# Fitting a helical minibinder to ClpS

How can a small protein cover a greasy patch while also satisfying the charged and polar groups around it? That was the problem posed by this site on ClpS, the bacterial ATP-dependent Clp protease adapter protein. The structures and binding effects that follow may be plausible, but all were computed and none was measured.

The target sequence: MSNEISRVKSPAVIQQKAAEKLKLPKRFKVLLLNDDYTPMDFVIIVLQKYFFKEYSQAVKIMLDVHQKGRAICGVYTRDIAETKVALVNDFAKQHEHPLLCKMEESDIN

The starting binder, with 78 residues and three helices: MSKKERDRYRNWRLLRLIEKFLKKMNISVLEELLRSFREDRKELRKRKDYKALRGIDYIYKLILKVYKEKVKKERRKQ

The target offered hydrophobic M40, I44, V59, M62 and L63, alongside polar S56, H66 and Q67 and charged D36, K60 and D64. The binder met the hydrophobic group with I18, F21, M25, L33 and F37. Each mutant carried replacements in the binder and was compared with the template, meaning the best design up to that point.

## F21→D + M25→H

Binder F21 lay against target M40, D41, I44 and M62, while binder M25, in a loop, touched target V59. Predicted binding was greatly reduced by the pair, and the template stayed. No reliable bound arrangement emerged. Burying a carboxylate among hydrophobic side chains was probably costly, although the histidine may have contributed.

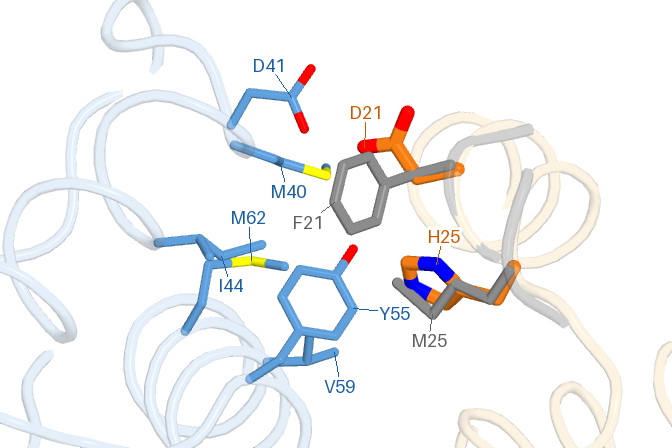
F21→D + M25→H overlaid on the template's pose near target M40, I44, V59 and M62, with old side chains gray, new ones orange and target residues blue. Throughout, dashed lines are the polar contacts of just the one model drawn; only those that persist from model to model count as bonds in the text.

## D40→R

On helix 2, binder D40 formed a salt bridge with target K60 but also sat near the like charge of target D64. With arginine there, the modelled interaction became much weaker, and the mutant was dropped. It could not be placed with confidence. Reversing the charge likely turned attraction to the lysine into repulsion, outweighing any relief near the target's aspartate.

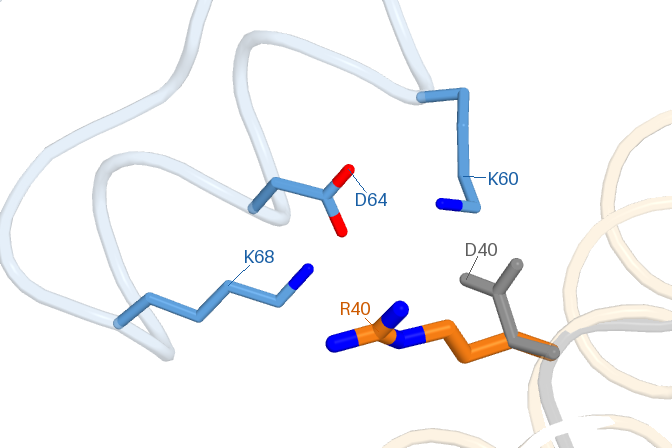
D40→R overlaid on the template's pose, with target K60, D64 and K68.

## L14→Q + K77→R

Binder L14, on helix 1, grazed target H66, and binder K77, on helix 3, had no lasting contact. This mutant was predicted to bind better and became the template. Its Q14 formed a hydrogen bond to target H66, while R77 still found no partner. An amide plausibly suited the histidine better than leucine had, though the two replacements were not tested apart.

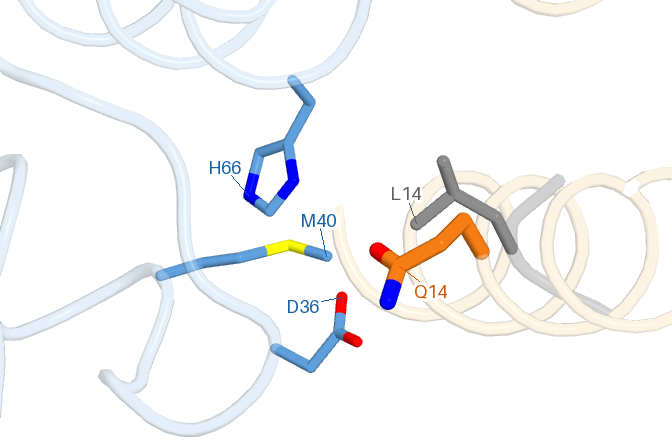
L14→Q beside target D36, M40 and H66.

## I56→S

Binder I56, on helix 3, rested against target Q67. Serine left predicted binding essentially unchanged, so isoleucine stayed. The smaller side chain only brushed that glutamine, which also lost its hydrogen bond to the backbone of binder G55. Apparently these contacts contributed little overall.

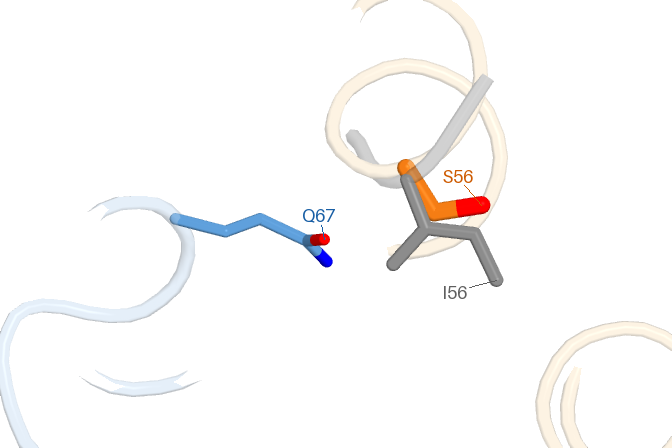
I56→S beside target Q67.

## F21→D + E32→M

In this template, binder F21 contacted target M40, I44 and M62, and binder E32, on helix 2, lay against target S56 and hydrogen-bonded to it. The mutant was predicted to bind far worse and was set aside. It had no dependable pose. Both mutants containing F21→D had now fared badly, which suggested a need for the hydrophobic ring, but methionine also removed the carboxylate facing the target's serine.

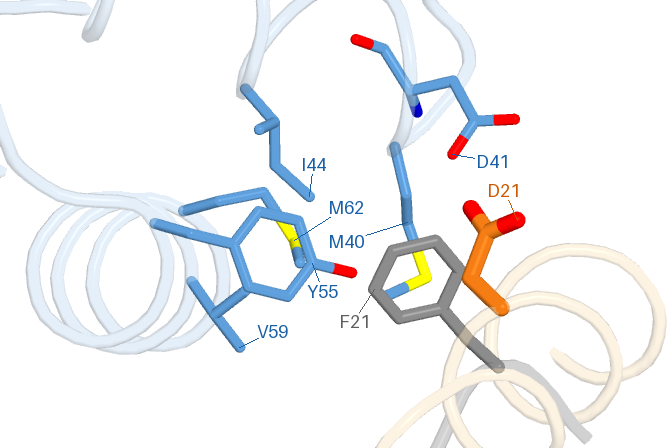
F21→D among target M40, D41, I44 and M62.

## R41→I

Binder R41, on helix 2, made no persistent contact with the target. Isoleucine improved predicted binding and was carried forward. It made no persistent contact either, so the contacts did not explain the gain.

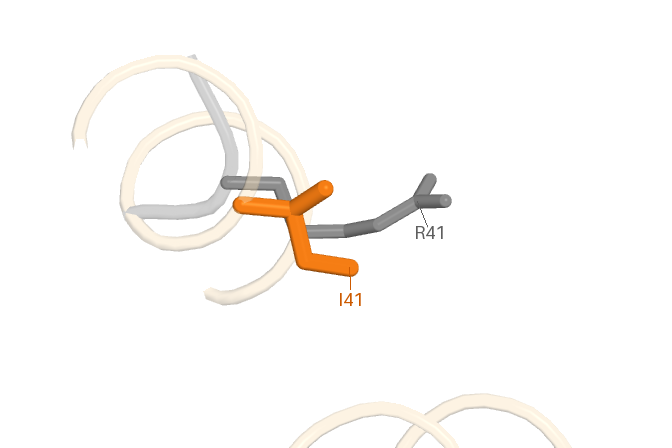
R41→I, with no target residue near enough to be drawn.

## R13→K + A52→L

Binder R13, on helix 1, lightly touched target D36, and binder A52, on helix 3, just reached target Q67. Together, the replacements were predicted to weaken binding, and neither was kept. Binder K13 lost its light contact, while L52 leaned on target K68. Elsewhere, binder I18 met target L63, binder I59 met target Q67, and binder D40 gained a salt bridge to target K68. These added contacts left the loss unexplained, a reminder that touching more of a target need not help.

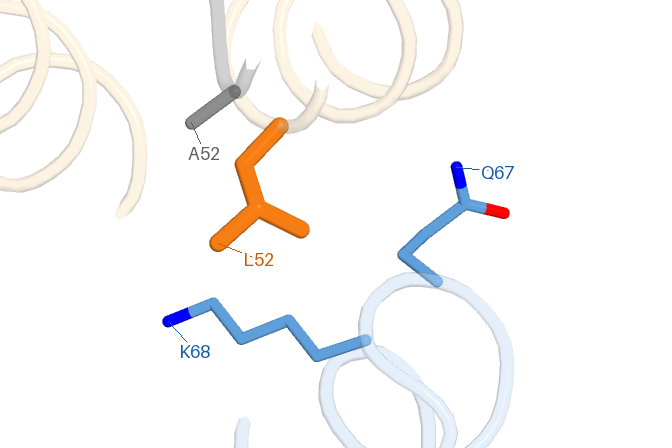
A52→L near target Q67 and K68.

## E32→T + F37→E

Both positions lay on helix 2, where E32 hydrogen-bonded to target S56 and the F37 ring covered target K60 and L63. The modelled interaction got far weaker, leaving the template in place. Threonine still touched the serine but made no hydrogen bond. Binder E37 kept contact with target K60, adding a salt bridge to it and a hydrogen bond to target Q67, yet it left target L63 and sat near the negative target D64. The new polar bonds probably could not repay the combined losses and repulsion.

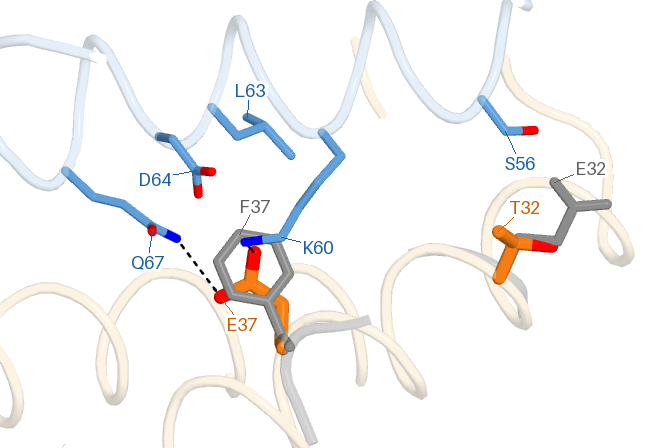
E32→T + F37→E with target S56, K60, L63, D64 and Q67.

## E32→N + D40→V

This pair neutralized two binder acids, E32, which hydrogen-bonded to target S56, and D40, which paired with target K60. Predicted binding fell sharply, and both acids were retained. No trustworthy complex was obtained. Loss of the salt bridge would fit the earlier D40→R result, although the asparagine's share could not be separated.

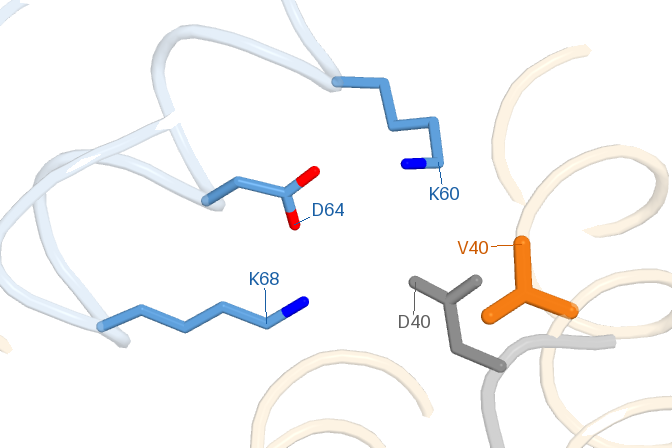
D40→V near target K60, D64 and K68.

## E32→D + S36→A

Here the binder acid bonded to target S56 was shortened, and binder S36, which lay against target K60 from helix 2, lost its hydroxyl. The modelled interaction got stronger, and both replacements entered the template. Aspartate preserved the contact and hydrogen bond with the serine, and alanine still met the lysine, while binder F21 lost a contact with target V59. Alanine may have steadied the helix, or the shorter acid may have had less flexibility to lose on binding; neither was tested alone.

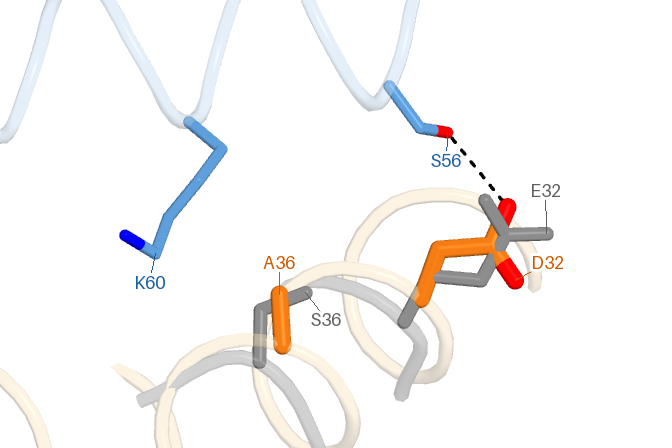
E32→D + S36→A beside target S56 and K60.

## R10→L + F37→M

Binder R10, on helix 1, formed a salt bridge with target D36, and binder F37 spanned target K60 and L63. This combination was predicted to bind much worse and was discarded. L10 had no stable partner, and M37 reached the target's lysine but not its leucine, although binder I59 gained contact with target Q67. As with F37→E, uncovering target L63 was a plausible cause, but the salt bridge had vanished too.

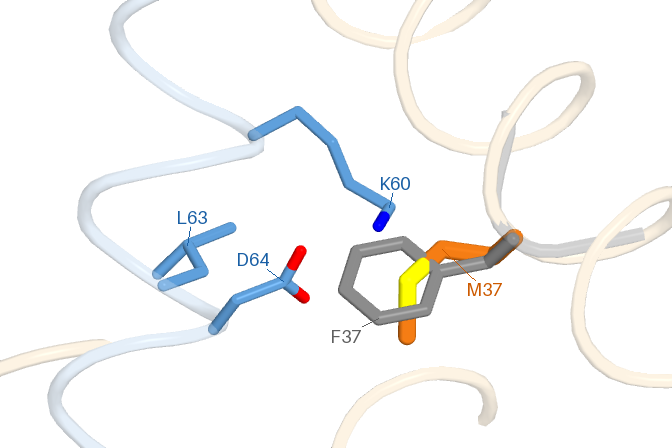
F37→M with target K60, L63 and D64.

## F37→Y

This replacement added a hydroxyl to the binder ring lying over target K60 and L63. Predicted binding was about the same, and phenylalanine remained. Tyrosine held both contacts and added a hydrogen bond to target D64. The ring seemed to be what mattered, with the new bond perhaps only repaying the cost of taking the hydroxyl out of water.

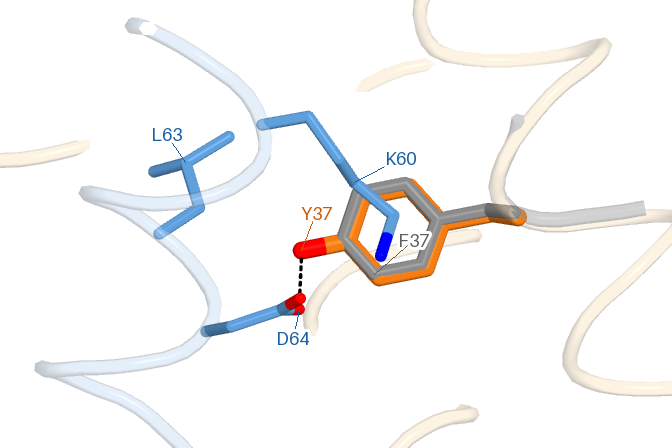
F37→Y with target K60, L63 and D64.

## L17→K + I59→V

Binder L17, on helix 1, skimmed target M40, and binder I59, on helix 3, made slight contact with target Q67. The modelled interaction was neither clearly stronger nor weaker, so the template stood. K17 grazed target D36 and M40, and binder V59 settled against target Q67. Meanwhile, binder I18 lost contact with target H66, and binder M25 with target V59. Small gains and losses may have cancelled.

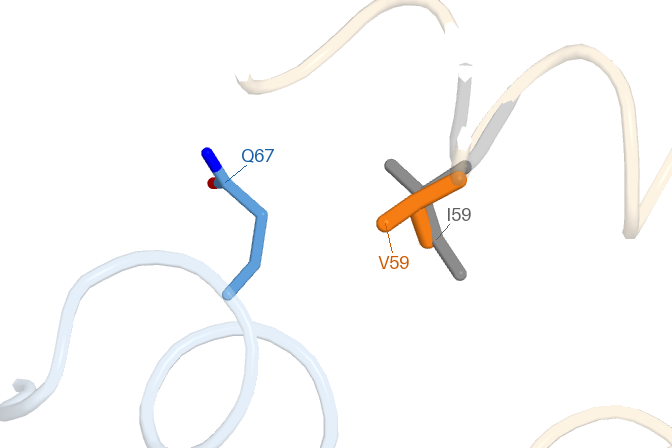
I59→V beside target Q67.

## I18→T + I63→S

On helix 1, binder I18 pressed against target M40 and H66, while on helix 3, binder I63 scarcely reached target L63. The replacements were predicted to weaken binding greatly and were not adopted. The binder took a different pose, in which T18 only brushed target D41 and binder S63 had no steady contact. Smaller, polar side chains probably removed hydrophobic support from the interface, from the binder's own helical packing, or from both.

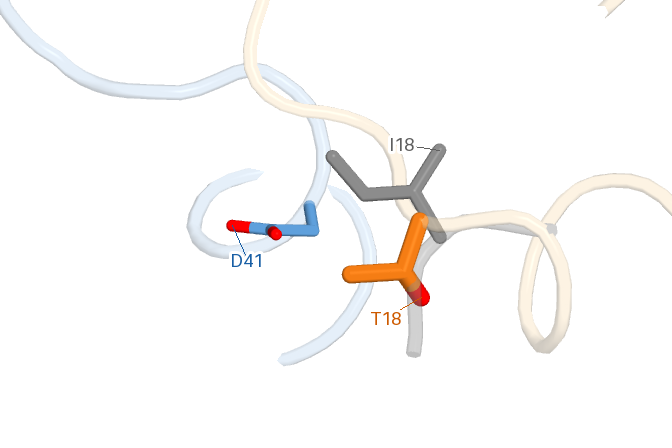
I18→T near target D41, with the template overlaid on the mutant's pose.

## L33→Y

Binder L33, on helix 2, nestled among target V59, K60 and L63. With tyrosine, predicted binding was severely reduced, so leucine stayed. No convincing bound structure was found. The likeliest explanation was steric, since a space that suited leucine might not admit a long, rigid ring with a polar tip.

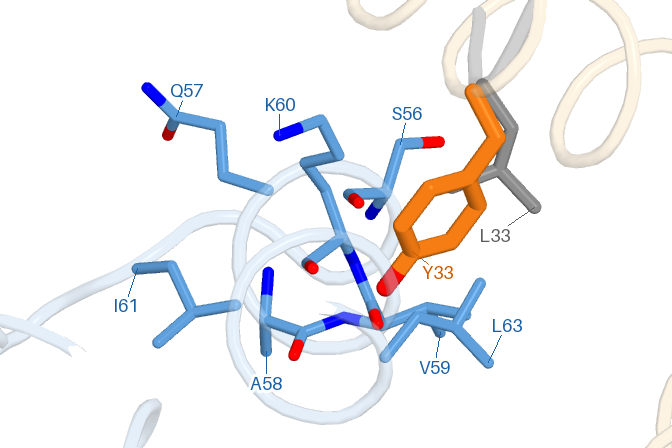
L33→Y overlaid on the template's pose, among target S56, V59, K60 and L63.

## R10→N

The binder arginine that paired with target D36 was now replaced on its own. The mutant was predicted to bind about as well as the template, which was retained. Asparagine made no lasting contact, so the salt bridge appeared dispensable. That shifted suspicion in R10→L + F37→M toward the methionine, without proving the case, because leucine and asparagine need not behave alike.

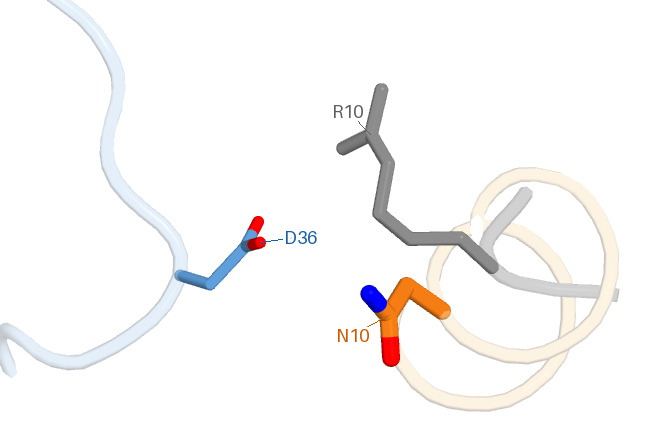
R10→N near target D36.

## I18→M

Binder I18, in contact with target M40 and H66, was exchanged for a longer, unbranched side chain. Predicted binding was effectively unchanged, and isoleucine was kept. Methionine maintained both contacts and also reached target L63. Taken with the threonine mutant, this suggested that hydrophobic character mattered more here than exact shape.

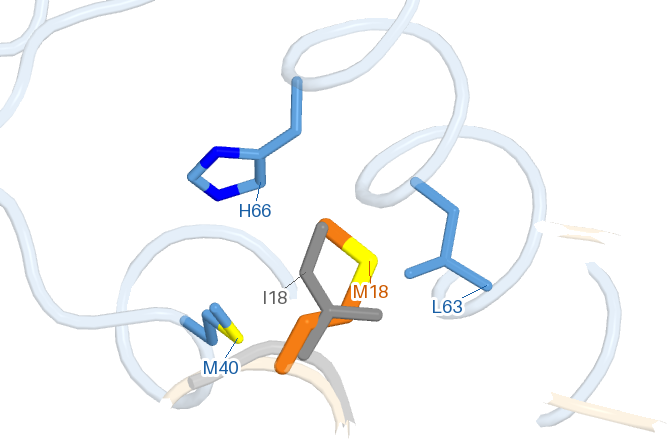
I18→M among target M40, L63 and H66.

## L14→Q + E32→D + S36→A + R41→I + K77→R

The best design overall carried these five replacements. It was predicted to bind far better than the starting binder, and its interface was modelled with confidence.

Its sequence: MSKKERDRYRNWRQLRLIEKFLKKMNISVLEDLLRAFREDIKELRKRKDYKALRGIDYIYKLILKVYKEKVKKERRRQ

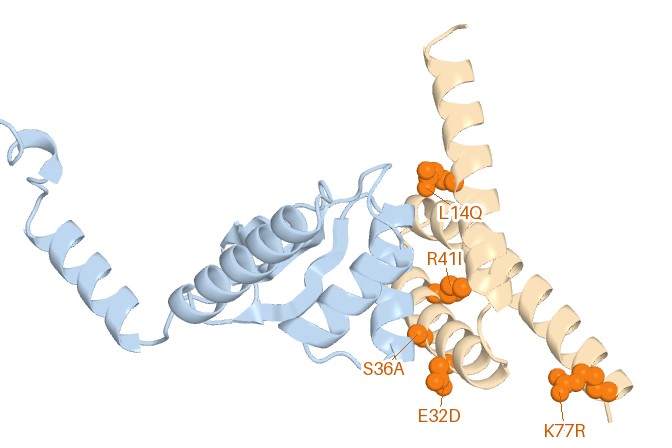
The whole final complex, with the target pale blue, the binder pale orange and side chains that differ from the start as orange spheres.

## What the predictions favored

The predictions favored a hydrophobic center built from binder helices 1 and 2. It comprised F21 against target M40, I44 and M62; a leucine-sized residue at binder position 33 against target V59, K60 and L63; an aromatic ring at binder position 37 over target K60 and L63; and isoleucine or methionine at binder position 18 against target M40 and H66.

Around that center, they favored an acid at binder position 40 facing target K60. Binder D32 and Q14 supplied hydrogen bonds to target S56 and H66, respectively, and a small alanine fitted binder position 36, though each arrived with a second replacement. Binder I41 helped for no visible reason, whereas the salt bridge to target D36 and the backbone bond to target Q67 looked optional.

The clearest things to avoid were a positive charge at binder position 40 and a bulky ring at 33. On the less direct evidence of paired replacements, the predictions also disfavored an acid at binder position 21, a small polar residue at 18, and loss of the ring at 37.